Designing a minibinder against glutaredoxin arsenate reductase

The target is a bacterial glutaredoxin arsenate reductase, a type of enzyme that reduces arsenate to arsenite.

Target sequence: MKYKVAFVCVHNSCRSQMAEGWAKKLGGDIFEVYSAGTEKYPEVKPLAVQVMEEVGVDMSEHKPKLISDIPEVLDILITMGCNVTCPFVPNKHKEDWGLVDPSGGSIDDFRKTRDVIKRKVEELIERVKNGELLLN

Starting binder sequence: SELERELQATLRELAAIKRDNERAAREQRALYESGELPEAMFEWFLRGLRAFFEELGERAARARRDYRRRAAQ

Predicted complex (target, then binder):
């Protein structure tokens, strides 16, 4: 039985998409992975796709989704840096990662965000595997 | 006993999860009442919340049944 985890930001075009990519690659054995945004947006940012492909994460089928497109109930909800009120999804464990949005920045800004997200996903996987979260 | 402490720890954890989601529900209602959250999204949230609280209740009931089973052997 896999845990339902969702990564949420405003547009689901960069940070939450990178997190989905990493979580599927690194934690697909323990997670059902979702991502969504609170506002409609037409595509995943090309630079986000590019920097993830640099490290072997295929994002070609990723698309922005809305909160109503993911499960109504989650085990884990991760927000990427939402300071404003967002639609809430019922969950057993919630974290805010407080990530800087690299949009409008350089490709190096996207790479830095990519690598921070990898580390946070790896840490999340370890906490879940070690039984440190209230999921059962 | 150790079994009793285990049950009480589980029930406390479930209660904390419930309180967090009840707080979120009050915030969602405030957004709906202020016009910042569409009615369809609020209704979607309430459906999920109802299902979630039913699941928490079933987990609490399971924890109590497991305790009674183990304590009776």
């Amino acid at each position: 039985m896999k845990y339902k985890v969702a990564f949420v930001c405003v547009h689901n075009s960069c940070r939450s998409q990178m997190a989905e990519g990493w979580a599927k690659k690194l934690g697909g054995d323990i997670f059902e992975v979702y991502s969504a945004g609170t506002e409609k947006y037409p595509e995943v940012k090309p630079l986000a796709v590019q920097v993830m492909e640099e490290v072997g994460v295929d994002m070609s089928e990723h698309k922005p989704k809305l909160i109503s497109d993911i499960p109504e109930v989650l085990d884990i909800l991760i927000t990427m840096g939402c300071n404003v009120t967002c639609p809430f999804v019922p969950n057993k464990h919630k974290e805010d990662w407080g990530l800087v949005d690299p949009s409008g920045g350089s490709i190096d800004d996207f790479r830095k965000t990519r690598d921070v997200i990898k580390r946070k996903v790896e840490e999340l996987i370890e906490r879940v595997k070690n039984g440190e979260l209230l999921l059962n | 006993s150790e079994l009793e402490r285990e049950l009480q720890a589980t029930l406390r954890e479930l209660a904390a999860i419930k309180r967090d989601n009840e707080r979120a529900a009050r915030e969602q209602r405030a957004l709906y009442e202020s016009g910042e959250l569409p009615e369809a999204m609020f209704e979607w949230f309430l459906r999920g919340l109802r299902a979630f609280f039913e699941e928490l209740g079933e987990r609490a009931a399971r924890a109590r049944r497991d305790y009674r089973r183990r304590a009776a052997q």

The target site consists mostly of loops and spans three stretches: Ile67 to Asp75, Cys86 to Lys92, and the tail from Leu134 to Asn136. The 73-residue binder meets it with two helices. All structures and effects on binding are computed estimates that have not been tested by experiment. Each trial makes one or two swaps in the working design, the best binder so far.

Problem 1. What happens with L31S in helix 1 and M41I in helix 2?

Solution. Predicted binding is about the same, and neither swap is kept. Leu31 only grazes target Thr85, and serine makes no lasting contact. Met41 rests against target Ile67 and Pro87, while isoleucine just brushes Ser68. Together these losses appear tolerable.

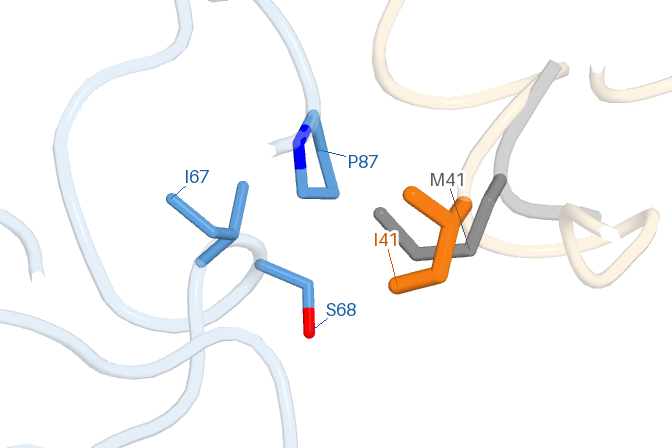
M41I beside target Ile67, Ser68 and Pro87, with the old side chain gray, the new one orange and target residues blue. Only one of the repeated predictions is pictured each time, with dashes for its possible hydrogen bonds; the description keeps to bonds found in a majority of the models.

Problem 2. How does N21Q in helix 1 fare?

Solution. It is predicted to bind far worse. Asn21 lies against target Phe88 and hydrogen-bonds to the backbone of Asn91. With glutamine, the binder cannot be placed reliably. The same amide on a longer side chain may no longer fit that backbone.

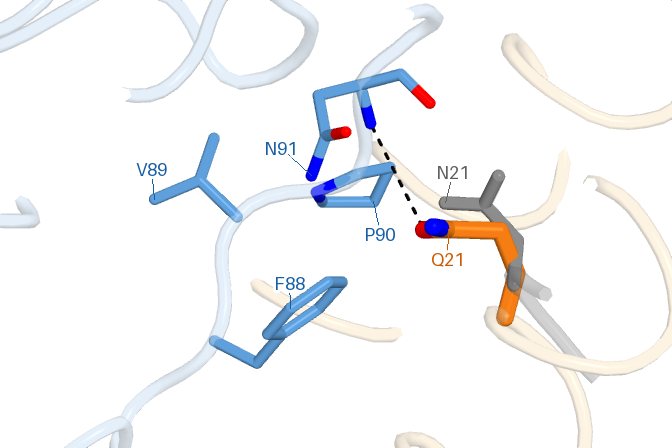
N21Q with target Phe88, Pro90 and Asn91.

Problem 3. What follows from N21F together with E55R in helix 2?

Solution. The predicted effect is strongly negative, with no dependable bound arrangement. Phenylalanine cannot make Asn21's hydrogen bond, and arginine replaces Glu55's salt bridge to target Lys92 with a like charge. Either swap could be responsible.

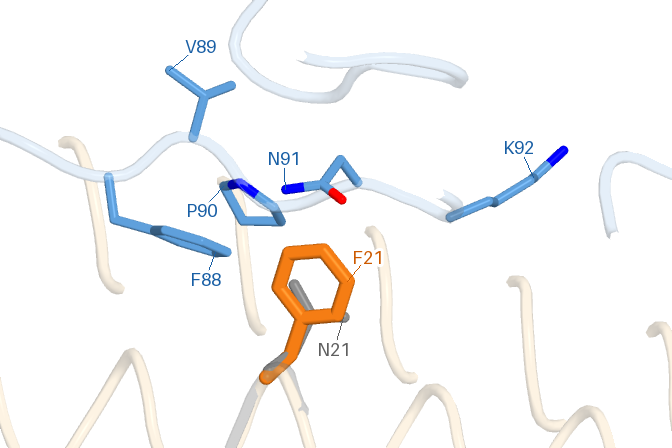
N21F overlaid on the earlier design's pose, with target Phe88 through Lys92.

Problem 4. What does W44R in helix 2 do?

Solution. It is predicted to boost binding and enters the working design. Tryptophan contacts target Ile67, Ser68, Glu72 and Val89. Arginine keeps Ser68 and Glu72 and adds a hydrogen bond to the backbone of target Ile70. A flexible, positive hydrogen-bond donor probably suits this polar, acidic patch better than a bulky ring.

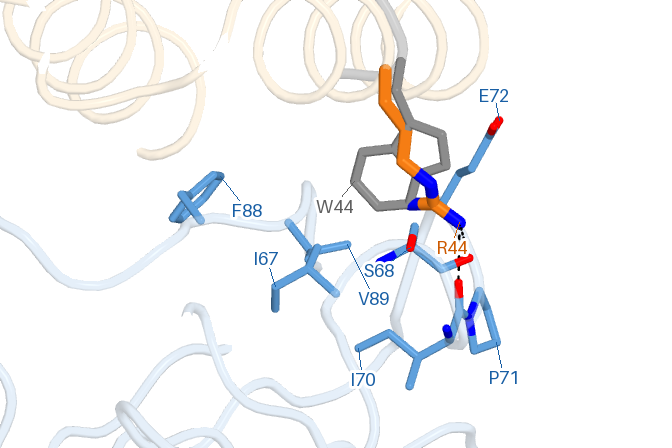
W44R among target Ile67, Ser68, Ile70, Glu72 and Val89.

Problem 5. What is the effect of A24H in helix 1?

Solution. The variant is predicted to bind worse. Both side chains touch target Phe88, so the contacts alone do not explain this. Histidine may be too large or polar for the spot.

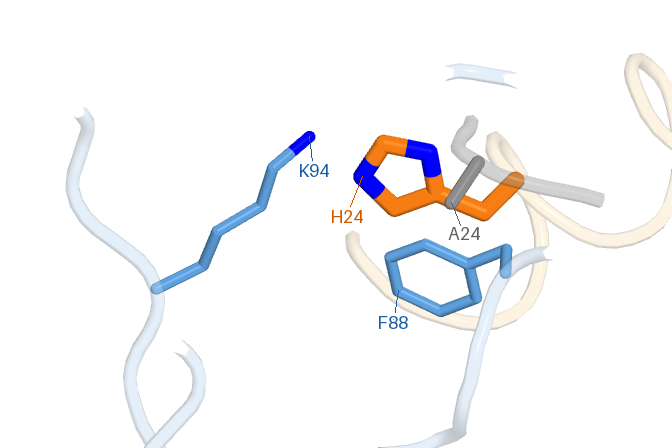
A24H near target Phe88 and Lys94.

Problem 6. How does N21M compare with the working design?

Solution. It is predicted to diminish binding. Methionine touches target Phe88, Pro90 and Asn91 but loses the backbone hydrogen bond, and binder Leu49 parts from target Pro90. Along with the glutamine result, this suggests that a precisely placed amide matters more here than broader contact.

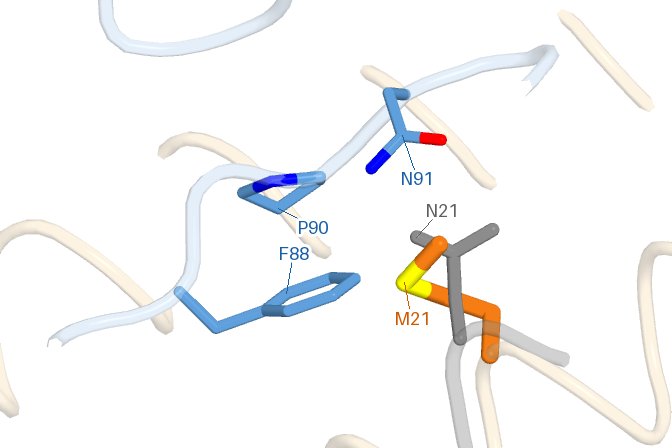
N21M against target Phe88, Pro90 and Asn91.

Problem 7. What comes of I17S in helix 1?

Solution. The predicted effect is strongly positive, and the swap is carried forward. In the working design, isoleucine only skims target Asn91, Lys92 and Leu134, whereas serine hydrogen-bonds to the Lys92 backbone. Binder Thr10 and Leu14 now meet target Leu134, and binder Arg47 settles against target Glu72. Binder Gln28 loses target Phe88, and binder Phe52 loses target Val73 and Pro90. The gain may come from the new bond, the wider resettling, or both.

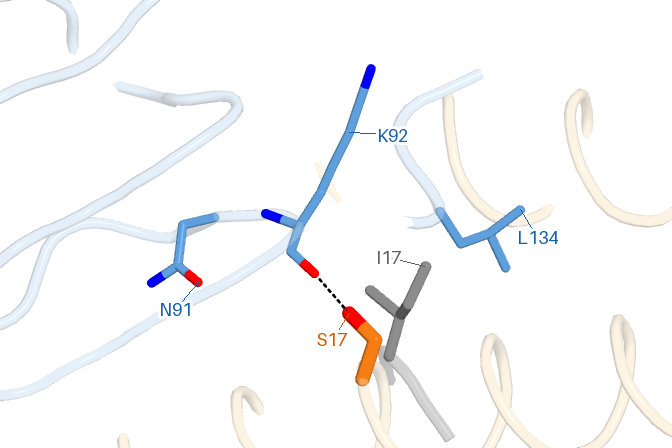
I17S beside target Asn91, Lys92 and Leu134.

Problem 8. How does the design respond to G48E in helix 2?

Solution. It is predicted to bind far worse, and its placement on the target becomes uncertain. Gly48 sits just within reach of target Glu72, Val73 and Pro90. Glutamate probably crowds this gap while bringing negative charge near Glu72.

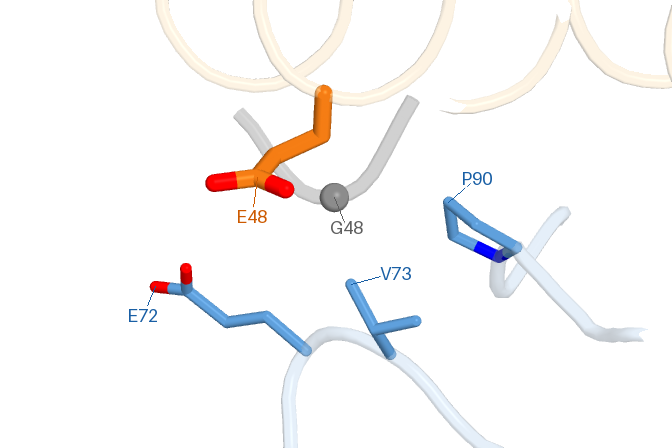
G48E with target Glu72, Val73 and Pro90.

Problem 9. What does M41W do?

Solution. It is predicted to diminish binding sharply. Methionine touches target Ile67, and tryptophan also reaches Ser68 and Pro87. Other contacts appear, including a hydrogen bond from binder Arg44 to the target Ile67 backbone, although binder Ala51 leaves target Val73. These changes do not explain so large a decline.

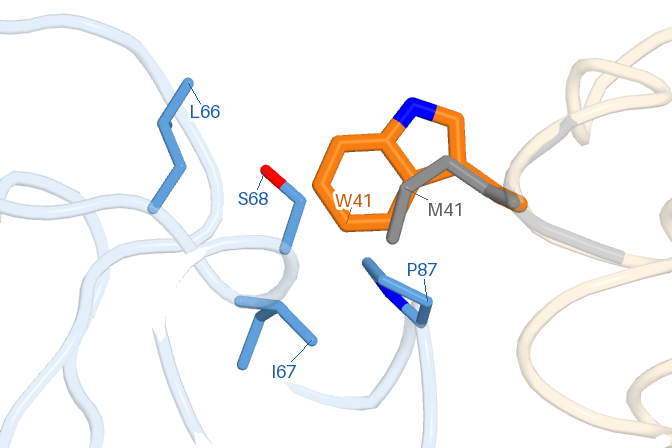
M41W near target Leu66, Ile67, Ser68 and Pro87.

Problem 10. What results from pairing M41I with R59E, both in helix 2?

Solution. The pair is predicted to bind much worse. Arg59, despite its like charge, contacts target Lys92, and it hydrogen-bonds to the backbones of target Leu134 and Asn136. Glutamate gains a salt bridge to Lys92 but releases the tail, as do binder Thr10 and Leu14. Position 41 also loses target Ile67. Since M41I was tolerated in trial 1, losing the tail is the likelier cause, though R59E is not tested alone.

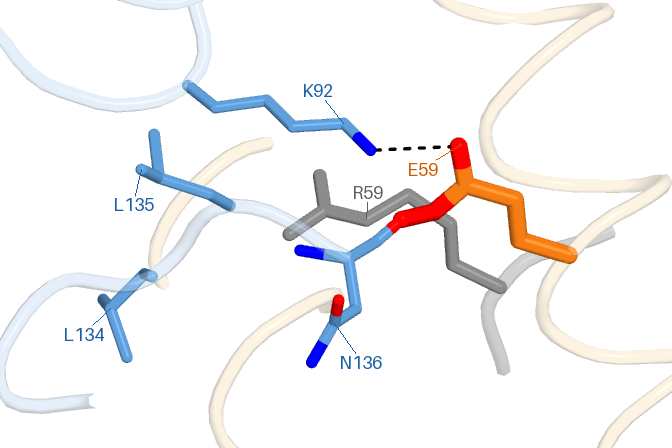
R59E with target Lys92 and Leu134 through Asn136.

Problem 11. How do S17M and R59M fare together?

Solution. They are predicted to boost binding, and both join the working design. Met17 trades serine's hydrogen bond for contact with target Lys92 and Leu134. Met59 gives up arginine's hydrogen bonds but lies along target Lys92, Leu134, Leu135 and Asn136. Binder Phe52 also gains target Pro90 and Lys92. Covering the tail without repelling the lysine plausibly helps, but neither swap can be credited separately.

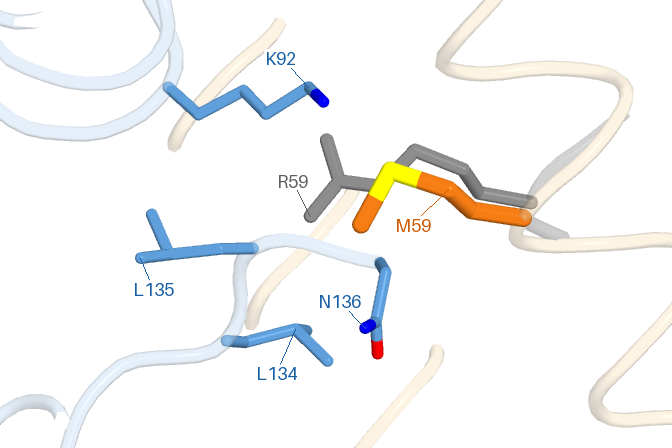
R59M beside target Lys92, Leu134, Leu135 and Asn136.

Problem 12. What is the effect of T10I in helix 1?

Solution. The predicted effect is neutral, so Thr10 stays. Threonine rests on target Leu134, while isoleucine only grazes it, apparently making little use of its extra nonpolar surface.

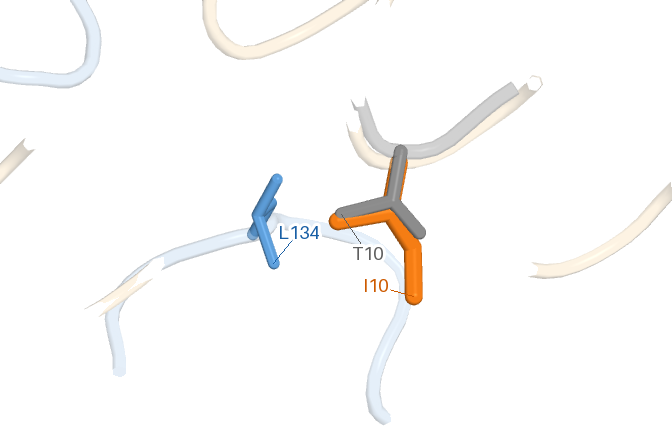
T10I next to target Leu134.

Problem 13. What happens with L49W and A51L in helix 2?

Solution. The predicted effect is negative. Leu49 sits against target Pro90, which tryptophan hardly reaches. Leu51 keeps alanine's contact with target Val73, and binder Phe52 joins it there. A poorer fit at Pro90 may be the cost, but either swap could contribute.

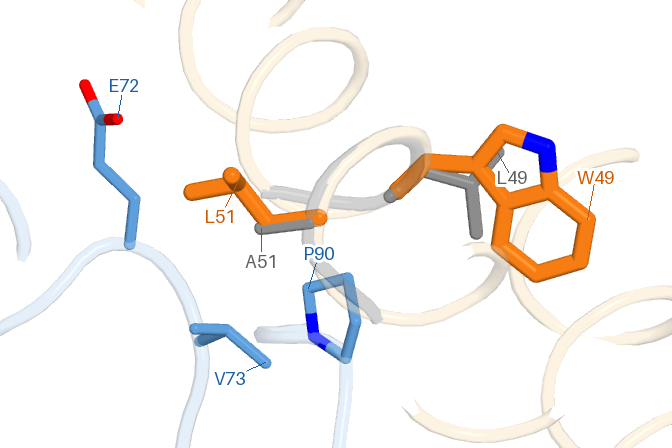
A51L and L49W with target Glu72, Val73 and Pro90.

Problem 14. What do F52W and R62I in helix 2 do?

Solution. Together they are predicted to diminish binding greatly. Trp52 keeps target Pro90 and Asn91, exchanges Lys92 for Val73, and hydrogen-bonds to the Asn91 backbone, while binder Ala51 loses Val73. Ile62 drops arginine's faint contact with target Asn136. The larger ring may disturb the fit, but the cause is unresolved.

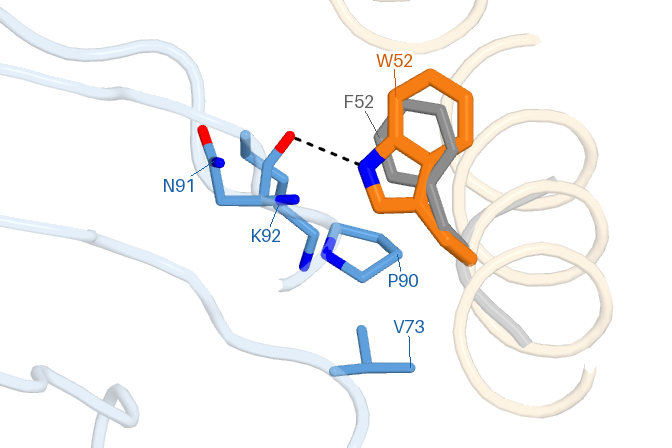
F52W among target Val73, Pro90, Asn91 and Lys92.

Problem 15. How does M17I fare alongside E39K in helix 2?

Solution. Predicted binding hardly changes, and the working design stands. Ile17 keeps target Lys92 but loses Leu134, and neither residue at binder position 39 engages the target consistently. Isoleucine seems less costly than trial 7 suggested, perhaps because the binder has changed elsewhere.

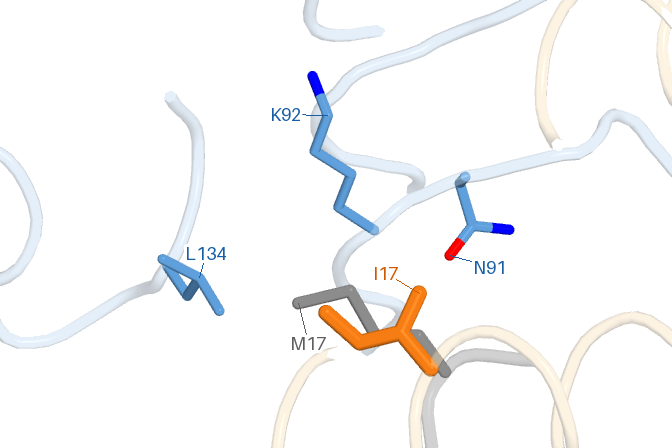
M17I near target Asn91, Lys92 and Leu134.

Problem 16. What follows from F45M in helix 2?

Solution. The variant is predicted to bind about as well and is not adopted. Phenylalanine spans target Phe88 and Pro90, while methionine meets only Phe88. Binder Leu49 now reaches that ring too, which may compensate.

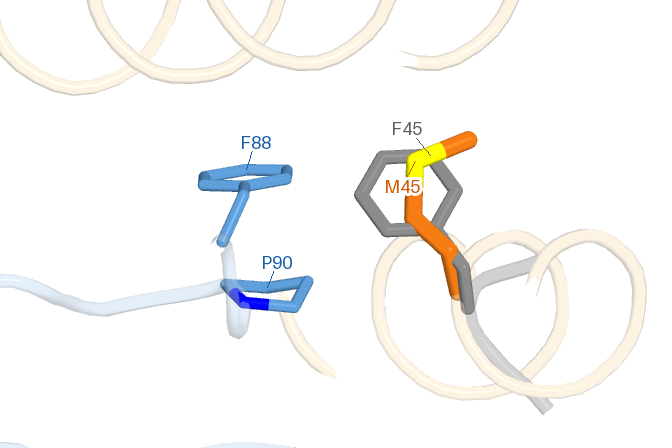
F45M against target Phe88 and Pro90.

Problem 17. What does G48N do?

Solution. Its predicted effect is strongly negative. Where glycine makes only light contact, asparagine presses against target Glu72 and hydrogen-bonds to it. However, binder Arg44 loses its packing against target Ser68 and its bond to Ile70, and binder Arg47 no longer rests on target Glu72. As with glutamate, a side chain here seems to intrude on space the interface needs.

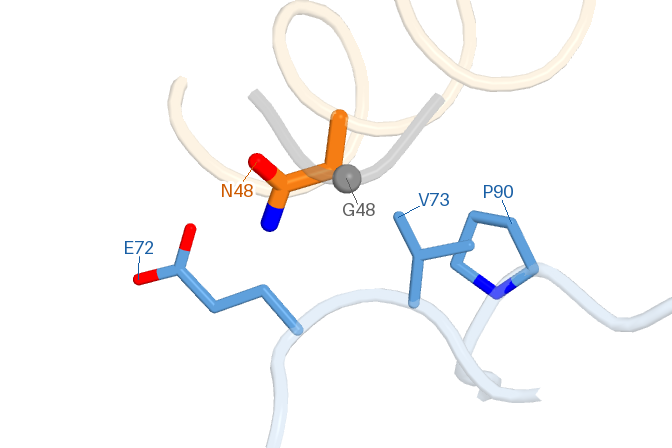
G48N beside target Glu72, Val73 and Pro90.

Problem 18. What comes of E13Y in helix 1 with R44N?

Solution. This design is predicted to bind far worse. Tyr13 touches target Leu134, as glutamate does. Asn44 still touches target Glu72 but lacks arginine's salt bridge to it and its backbone hydrogen bonds to target Ser68 and Ile70. Lost reach and charge are the likely cause, although E13Y may contribute.

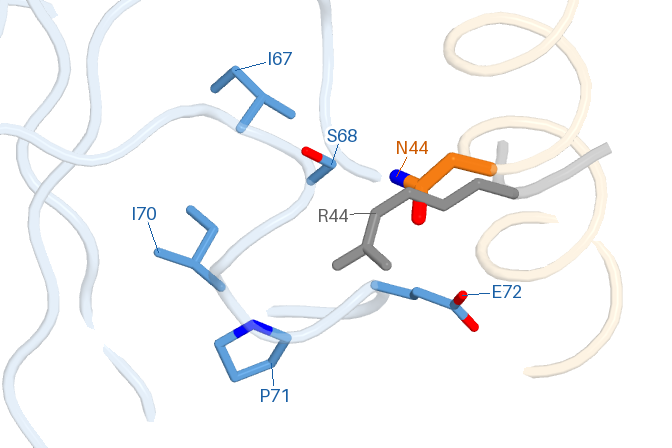
R44N with target Ser68, Ile70 and Glu72.

Problem 19. How does T10L fare?

Solution. Predicted binding is essentially unchanged, and the swap is not kept. Leucine contacts target Leu134 just as threonine does, so a more hydrophobic residue again seems to add little.

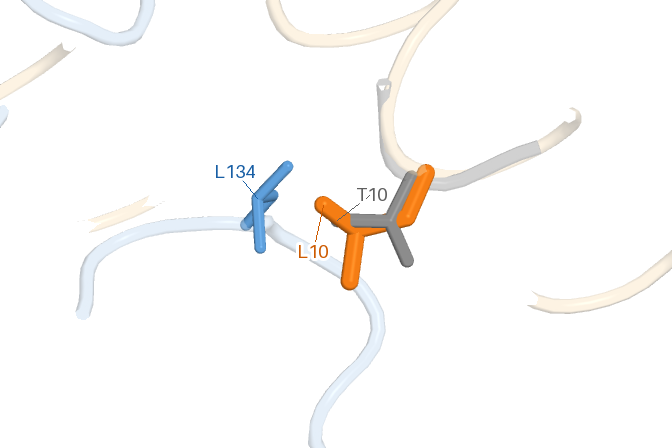
T10L beside target Leu134.

The best design is the one from trial 11. It carries I17M (by way of serine), W44R and R59M, and is predicted to bind far better than the start.

Final binder sequence: SELERELQATLRELAAMKRDNERAAREQRALYESGELPEAMFERFLRGLRAFFEELGEMAARARRDYRRRAAQ

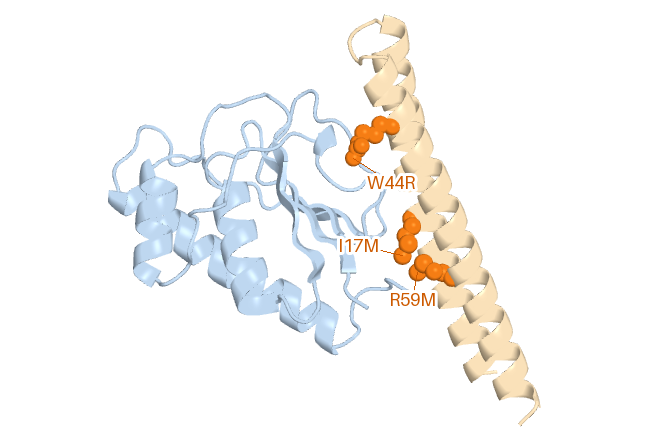
The final complex, with the target pale blue, the binder pale orange and side chains that differ from the start as orange spheres.

The predictions favor a few well-placed polar groups on the binder: Asn21 for the backbone of target Asn91, and a long, positive Arg44 for target Glu72 and the nearby backbone. Binder Arg47 and Glu55 add salt bridges to target Glu72 and Lys92, respectively, though neither is tested alone.

Around these, the favored design offers nonpolar surface. Binder Ala24, Phe45, Leu49 and Phe52 cover the target loop from Phe88 to Lys92, binder Met41 meets target Ile67, and binder Met17 and Met59 span target Lys92 and the tail. Binder positions 10 and 45 tolerate the nonpolar alternatives tried, and position 17 can also use serine's hydrogen bond.

The predictions disfavor replacing binder Asn21, adding a side chain at Gly48, or putting large rings at 24 and 41. Paired swaps also caution against tryptophan at 49 or 52, a short residue at 44, and glutamate at 59. An added hydrogen bond or salt bridge is not expected to help if it unsettles the contacts around it.